A phenylalanine, set in a loop just beyond a helix, marked one end of the site studied on the target, a bAvd-like domain-containing protein from the Parcubacteria group. The rest was largely helical, with tyrosines and isoleucines lying among charged residues.

The target sequence was: MQKIKSVYIFWYSIYHLVPKTHRYTLALKIDTLFIELIEMSASASFVQKHDKIPYLRTAIRKLDTLKILLMVLWETRSIDTKKYELLSTPLDEIGKMLGGWLGQTEKASEISSRSRE

The starting design, a 93-residue minibinder, was: SDEEDARAHLRRLRRSYRRLEAMFNAAMARYAEVRREIEELEEELESEEDEEELEEKEEELEELREGLEGIEDFMEMYEEIMEELERRIRAAQ

Folding the sequences together gives this model.
Amino acid sequence: MQKIKSVYIFWYSIYHLVPKTHRYTLALKIDTLFIELIEMSASASFVQKHDKIPYLRTAIRKLDTLKILLMVLWETRSIDTKKYELLSTPLDEIGKMLGGWLGQTEKASEISSRSRE
Amino acid sequence: SDEEDARAHLRRLRRSYRRLEAMFNAAMARYAEVRREIEELEEELESEEDEEELEEKEEELEELREGLEGIEDFMEMYEEIMEELERRIRAAQ
């Protein structure tokens, strides 16, 4: 999860470049989603087995929304293509890791349930 | 204006720092809870003679220890982010 930290720090370094039209709306929402993504990922680590599933699903939903809002900033020329790629590439990688984690957790929870019957 | 933008940026940095601080404190509390659970389970293991129960408790103990390591990793990440935010806050003042 070091990738989440690096992406958030980079976002924070460029937020001031976002025009005022979007700064207090989209940029604020993006910042909130970054923090919520970190929080949900941590919560998934803090609990056991199948209890992780709601946190992982919420983290994936937060990440998907975050990617969409960043794409909107890019499409409206609020951030350039290089900055957008520096954000979206690691977020795509984080999405693959969260999806894999969710799938493995669901499979492990299913197996554990059956073993305890 | 540039001055209004700088003040808004500083307020946002401070707000983010405070939220991460709260997240760190929550992680510390969870860490202490899990550590107490580990200690209790370790004591139960010392007096348990049933081999099936021993295996179940050892499996639970391993899961708790893995959970503890995960909490530590997030606490380290929160600290690193807070250090970077603190540097940026100082530079913006």

All structures and outcomes reported here came from a structural model and, however plausible, remain untested predictions. Each variant was made from the best design at that point, termed the incumbent, and every substitution was in the binder, which met the target through its first and second helices.

With Phe74Val and Arg88Lys, both in the second helix, the binder was predicted to bind far more loosely. Phe74 had rested against target Met1, Ser41, Ala42, Ser45 and Phe46, and Arg88 against target Ser13. Valine probably could not span the ring's patch, although no reliable complex emerged to show this.

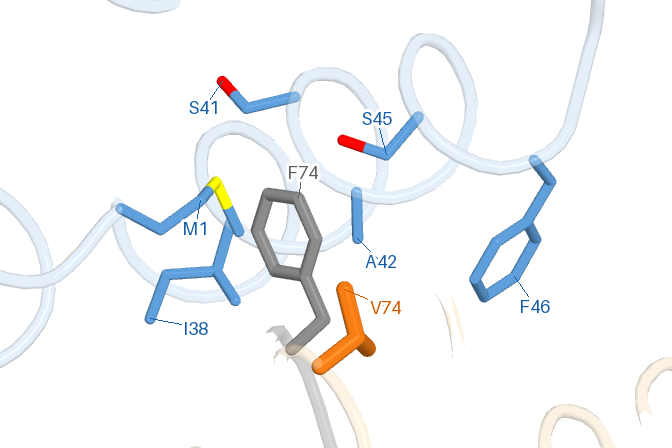
Phe74Val is shown near target Met1, Ala42 and Phe46, with the old side chain gray, the new one orange and target residues blue. In every panel, a dashed line is a polar contact in that particular model; the text goes by what most predictions agree on, which may be fewer bonds.

For Glu4Gln with Glu80Ile, the computed verdict was strongly detrimental. Binder Glu4 had made no persistent contact, whereas Glu80 had lain along target Lys5 and formed a salt bridge with it. Isoleucine cannot pair with that charge, a plausible cost, but the variant's placement was uncertain.

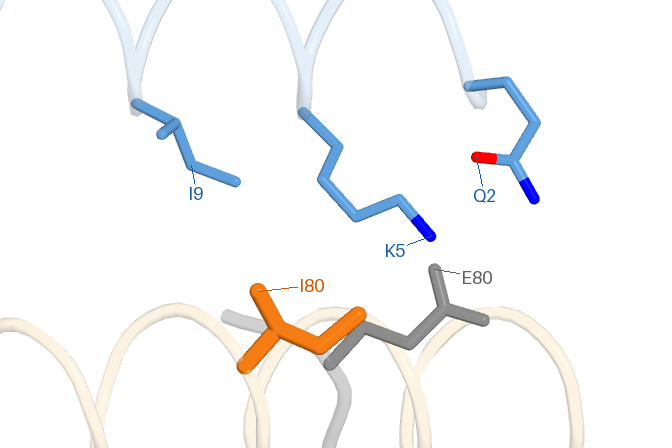
Glu80Ile is shown with target Gln2, Lys5 and Ile9.

Given Leu13Ile, Arg15Trp and Tyr78Glu, the variant was expected to fall far short of the incumbent. Binder Leu13 had met target Tyr12 through packing and a backbone hydrogen bond, Arg15 had grazed target Leu28, and Tyr78 had covered target Ile38. A carboxylate beside that isoleucine may have been unfavorable, though no dependable pose was obtained.

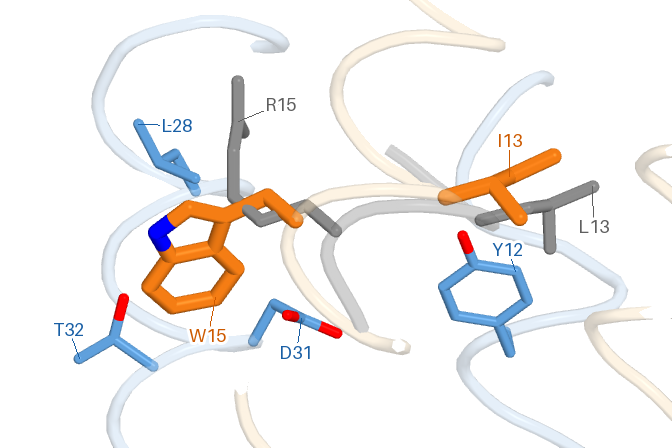
Leu13Ile and Arg15Trp appear beside target Tyr12, Leu28 and Asp31.

Arg30Trp, Met77Arg and Arg88Met together gave much looser predicted binding. Binder Arg30 had leaned on target Phe46 and hydrogen-bonded to its backbone, while Met77 and Arg88 had touched target Lys5 and Ser13, respectively. The new contacts were unresolved, but arginine at position 77 might have repelled the lysine.

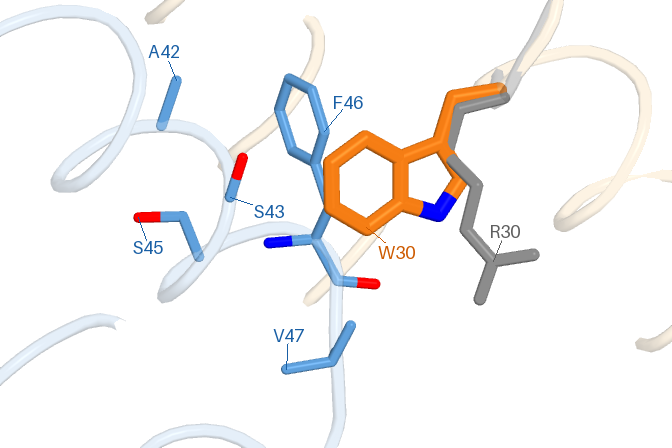
Arg30Trp, laid onto the earlier design's pose, is shown near target Ser45, Phe46 and Val47.

The combination of Asp5Ala, Phe74Leu and Leu85Val was modelled as highly detrimental. Alanine could not preserve the salt bridges from binder Asp5 to target Lys20 and Arg23, and the other substitutions shrank side chains facing target Ala42 and Tyr12. Without a credible complex, these possible costs could not be separated.

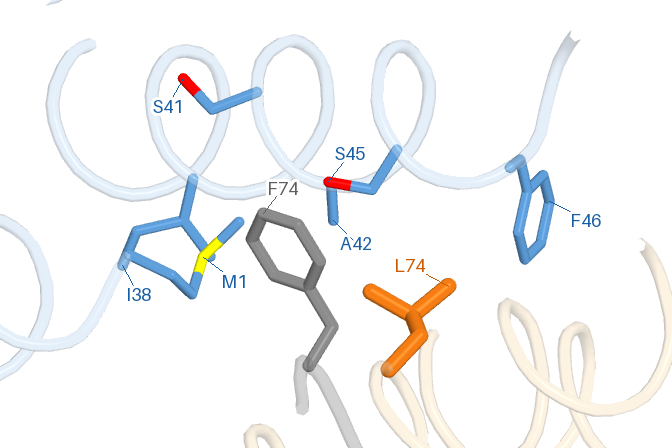
Phe74Leu appears with target Met1, Ser41, Ala42 and Phe46.

With Leu13Tyr, Met77Ile and Glu84Asp, the variant was expected to surpass the incumbent by a wide margin. Binder Tyr13 still packed against target Tyr12, without the backbone hydrogen bond, and Ile77 reached target Met1 and Gln2 as well as Lys5. The shorter Asp84 retained target Ile9 while adding packing and a hydrogen bond to target Tyr12. Elsewhere, binder His9 gained target His16 and binder Ile81 gained target Ile9, although Phe74 lost target Phe46. Fuller engagement of the target's first helix probably helped, but no substitution could be credited alone. All three were carried forward.

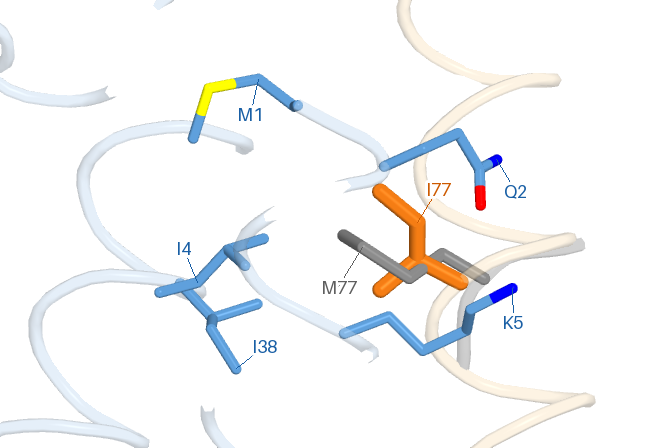
Met77Ile is shown among target Met1, Gln2 and Lys5.

On this new incumbent, Met23Trp and Leu64Gln were predicted to loosen binding greatly. Binder Met23 had fitted against target Ile35 and Glu39, while Leu64 had only brushed target Gln48. A rigid indole may have been too bulky to replace the flexible methionine, although the variant could not be placed with confidence.

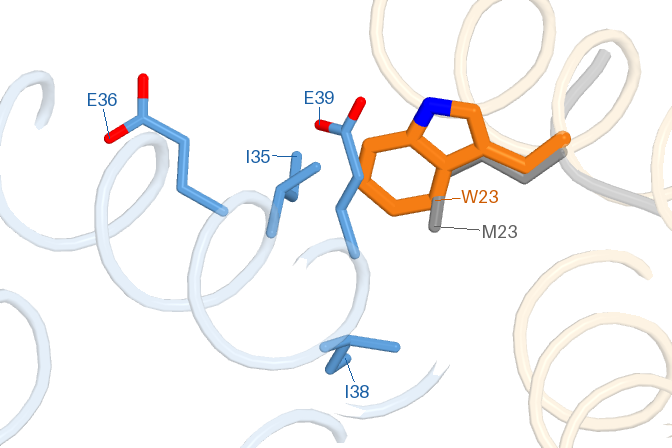
Met23Trp appears beside target Ile35, Ile38 and Glu39.

The computed effect of Arg19Lys with Phe74Ser was severely detrimental. Binder Lys19 kept the contact with target Ile35 and added a salt bridge to target Glu39. Ser74, however, touched only target Phe46, where the ring had covered target Met1, Ile38, Ser41, Ala42 and Ser45. The lost packing apparently outweighed the new charge pair.

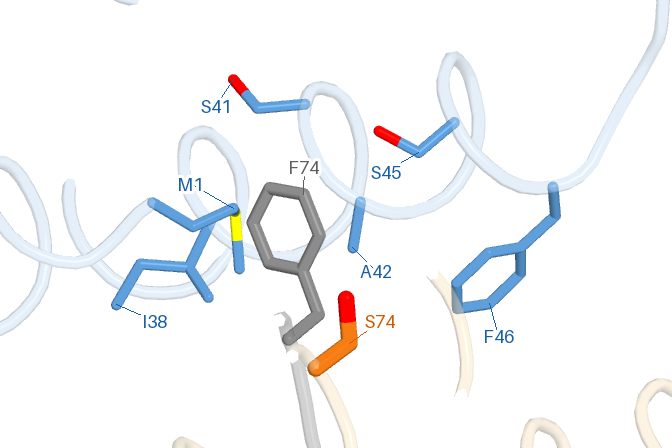
Phe74Ser is shown with target Met1, Ile38, Ala42 and Phe46.

Given Ile71Thr and Glu76Ala, the variant was expected roughly to equal the incumbent, and it was not retained. Threonine met target Phe46 as isoleucine had, suggesting that a smaller branched side chain sufficed there. Alanine gave up only a marginal contact with target Gln2.

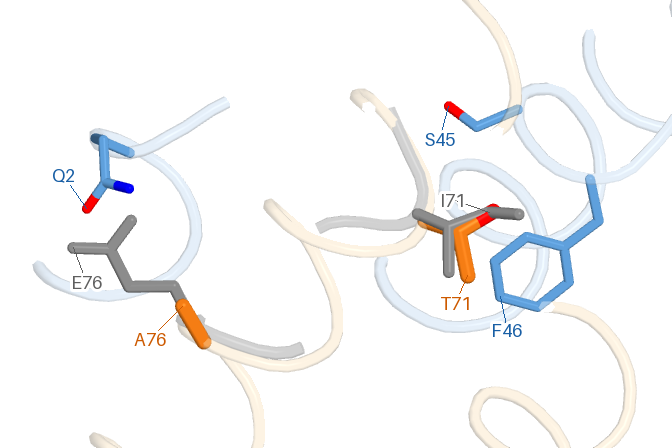
Ile71Thr and Glu76Ala appear with target Gln2, Ser45 and Phe46.

With Ser16Ile, Leu20Phe and Ile71Val, the binder was predicted to bind more tightly. In its first helix, Ser16 had scarcely reached the target and Leu20 had made no lasting contact. Ile16 now lay against target Tyr8, and Phe20 spanned target Tyr8, Ile35 and Ile38, while Val71 stayed on target Phe46. Covering this hydrophobic patch probably more than repaid the contacts shed by binder Met23, Ile77 and Ile81. The variant became the incumbent.

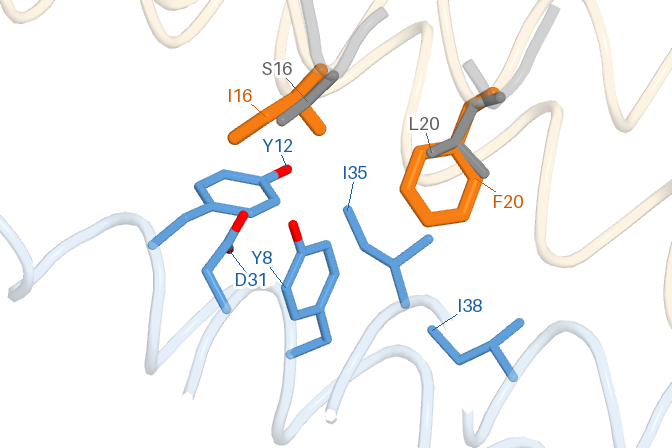
Ser16Ile and Leu20Phe are shown facing target Tyr8, Ile35 and Ile38.

Asp5Glu, Glu51Ala and Glu79Arg were together computed to be essentially inconsequential and were not adopted. Binder position 5 exchanged a salt bridge with target Lys20 for one with target Arg23, apparently an even trade. Positions 51 and 79 had no stable partner on the target before or after.

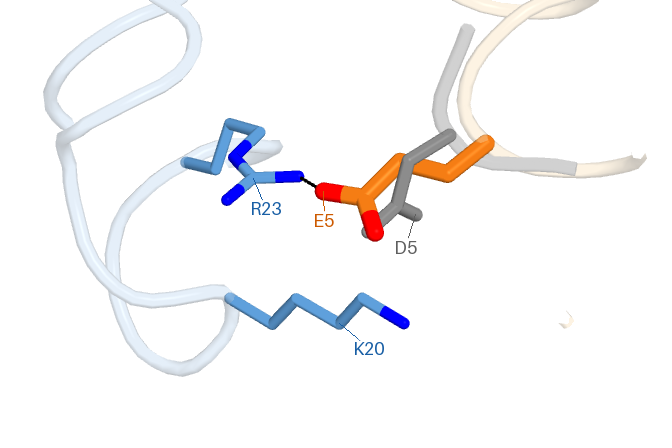
Asp5Glu appears near target Lys20 and Arg23.

Given Phe20Glu and Met23Val, binding was expected to fall well below that of the incumbent. The ring covering target Tyr8, Ile35 and Ile38 gave way to a charge, and the side chain against target Glu39 was shortened. No trustworthy pose resulted, but burying a carboxylate on a hydrophobic patch would probably be costly.

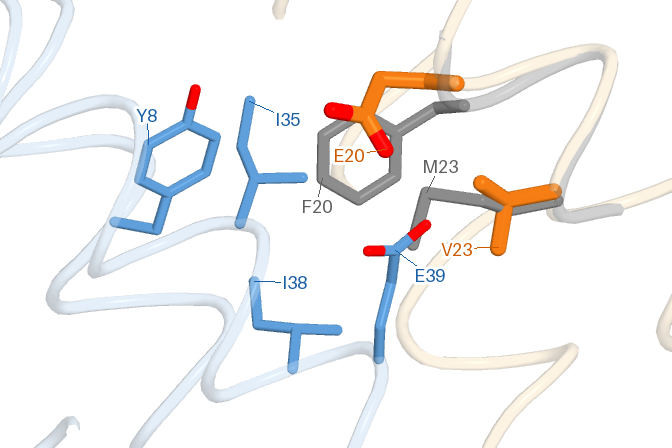
Phe20Glu and Met23Val, laid onto the earlier design's pose, are shown with target Tyr8, Ile35, Ile38 and Glu39.

His9Arg, Tyr13Leu and Phe74Met yielded looser predicted binding. Binder Arg9 preserved the contact with target His16, but Leu13 only skimmed target Tyr12, and Met74 kept target Met1, Ala42 and Phe46 while losing Ser41 and Ser45. The salt bridge from binder Arg12 to target Asp31 also disappeared. Aliphatic chains seemed to cover these surfaces less fully than the rings had.

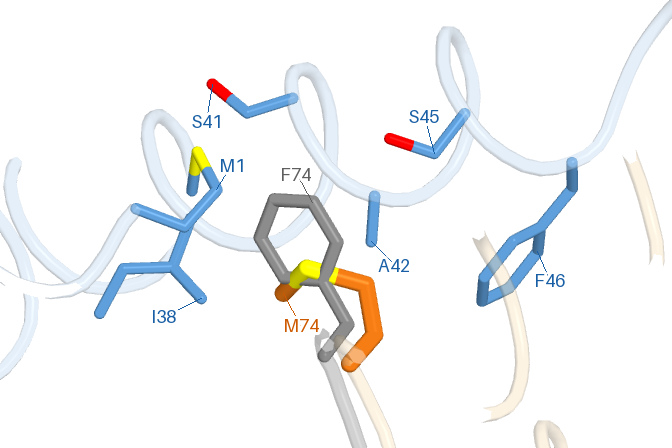
Phe74Met appears among target Met1, Ser41, Ala42, Ser45 and Phe46.

For His9Tyr, Arg12Met and Ile77Tyr, the modelled verdict was strongly detrimental. Binder Tyr9 remained on target His16 and Met12 on target Tyr15, but the salt bridge to target Asp31 was gone. Tyr77 left target Met1, packed against target Ile4, Lys5 and Ile38, and hydrogen-bonded to the lysine's backbone, while binder Asp84 lost target Ile9. These mixed changes did not readily explain so large a decline.

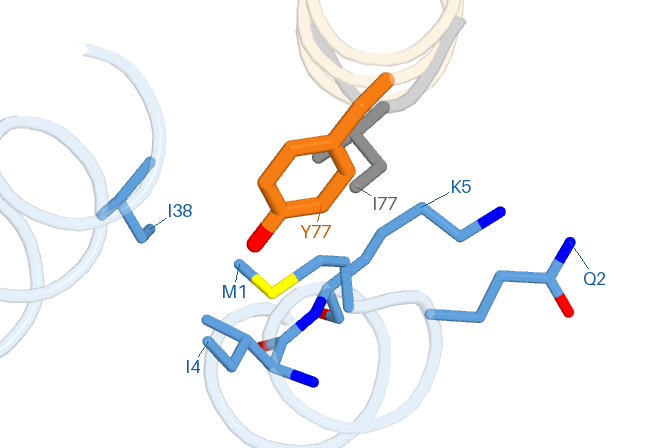
Ile77Tyr is shown beside target Ile4, Lys5 and Ile38.

With Arg12Ile and Glu80Pro, the variant was expected to fall far short of the incumbent. Binder Ile12 touched target Tyr15 and Tyr24 but could not pair with target Asp31, and Pro80 abandoned target Lys5 entirely. Proline may also have distorted the second helix, since binder Phe74 withdrew from target Ser41 and Ser45.

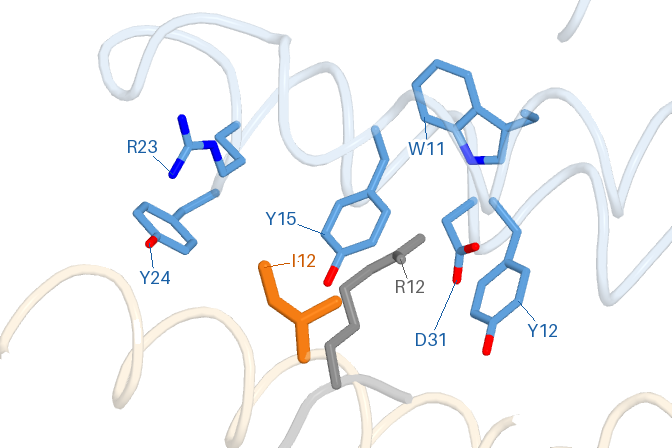
Arg12Ile appears with target Tyr15, Tyr24 and Asp31.

Glu63Arg, Tyr78Asn and Glu80Gln were predicted to make binding much looser. Binder Arg63 brought a positive charge close to target Lys49, formerly its position's salt-bridge partner, and Asn78 no longer reached target Ile38. Gln80 still lay along target Lys5, with a hydrogen bond replacing the salt bridge. Poorer charge matching and reduced packing may both have contributed.

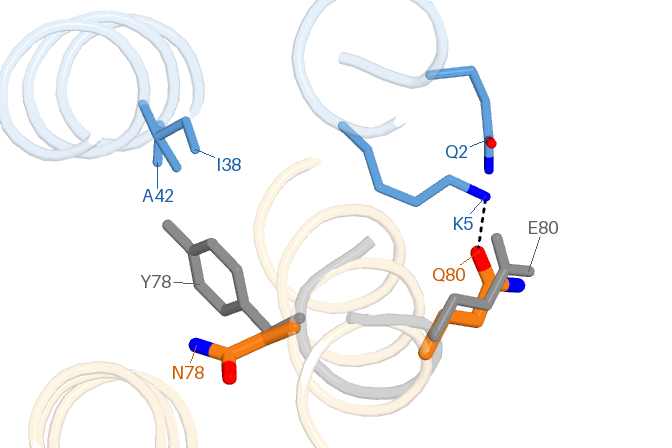
Glu80Gln and Tyr78Asn are shown near target Lys5 and Ile38.

The computed verdict on His9Arg with Gly67Ile was beneficial, and both were kept. Binder Arg9 met target His16 as histidine had. Whereas Gly67 had hardly touched target Ser45, Ile67 settled against Phe46, Val47 and Gln48 of the target loop. Binder Glu63 gained target Gln48 and traded its salt bridge with target Lys49 for a hydrogen bond to that residue's backbone. The added loop packing was the likelier cause, although it was not tested alone.

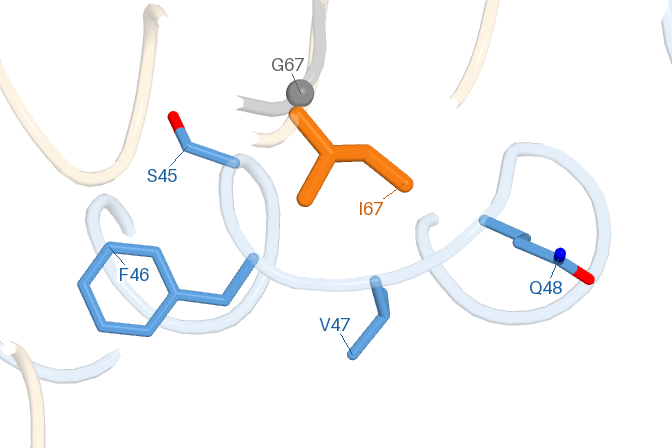
Gly67Ile appears beside target Phe46, Val47 and Gln48.

Given Arg19His, Ile67Phe and Phe74Ala, the variant was expected to trail the incumbent by a large margin. Binder His19 kept target Ile35 but lost the salt bridge to target Glu39, and both Phe67 and Ala74 touched only target Phe46. Binder Arg30 and Glu63 also lost their hydrogen bonds to the target backbone, suggesting a wider disturbance around the loop.

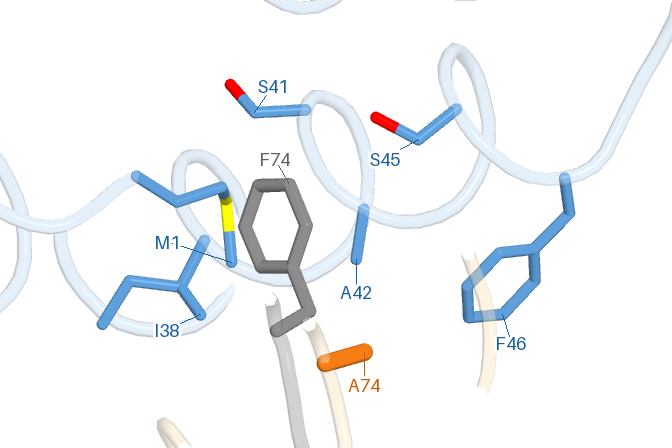
Phe74Ala is shown with target Met1, Ala42, Ser45 and Phe46.

The best design overall, predicted to bind far better than the starting one, therefore carried His9Arg, Leu13Tyr, Ser16Ile, Leu20Phe, Gly67Ile, Ile71Val, Met77Ile and Glu84Asp.

Its sequence was: SDEEDARARLRRYRRIYRRFEAMFNAAMARYAEVRREIEELEEELESEEDEEELEEKEEELEELREILEGVEDFMEIYEEIMEDLERRIRAAQ

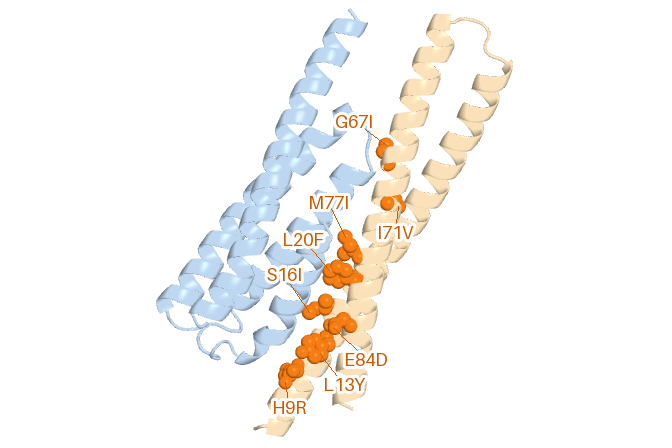
The whole final complex is shown with the target pale blue, the binder pale orange and the side chains that differ from the start as orange spheres.

Taken together, the predictions favored a hydrophobic face spread across both binder helices, although the grouped substitutions left each positional preference an inference. Phenylalanine was preferred at binder position 74, against target Met1 and the surface from Ser41 to Phe46; every variant with valine, leucine, serine, methionine or alanine there fared worse. Binder Ile16 and Phe20 suited the patch formed by target Tyr8, Ile35 and Ile38, while Tyr13 and the hydrogen-bonding Asp84 suited target Tyr12. Branched side chains were favored at binder positions 67 and 71, against the loop bearing target Phe46, and at position 77, against target Met1 and Lys5.

Around this face, the predictions favored polar complementarity: binder Glu80 opposite target Lys5, Glu63 near target Lys49, Arg12 and Arg19 near target Asp31 and Glu39, Arg30 at the backbone of target Phe46, and either acidic residue at position 5. They disfavored variants that placed charged or small polar groups at binder positions 20 or 78, tryptophan at 23 or 30, arginine beside the target's lysines, or proline within the second helix.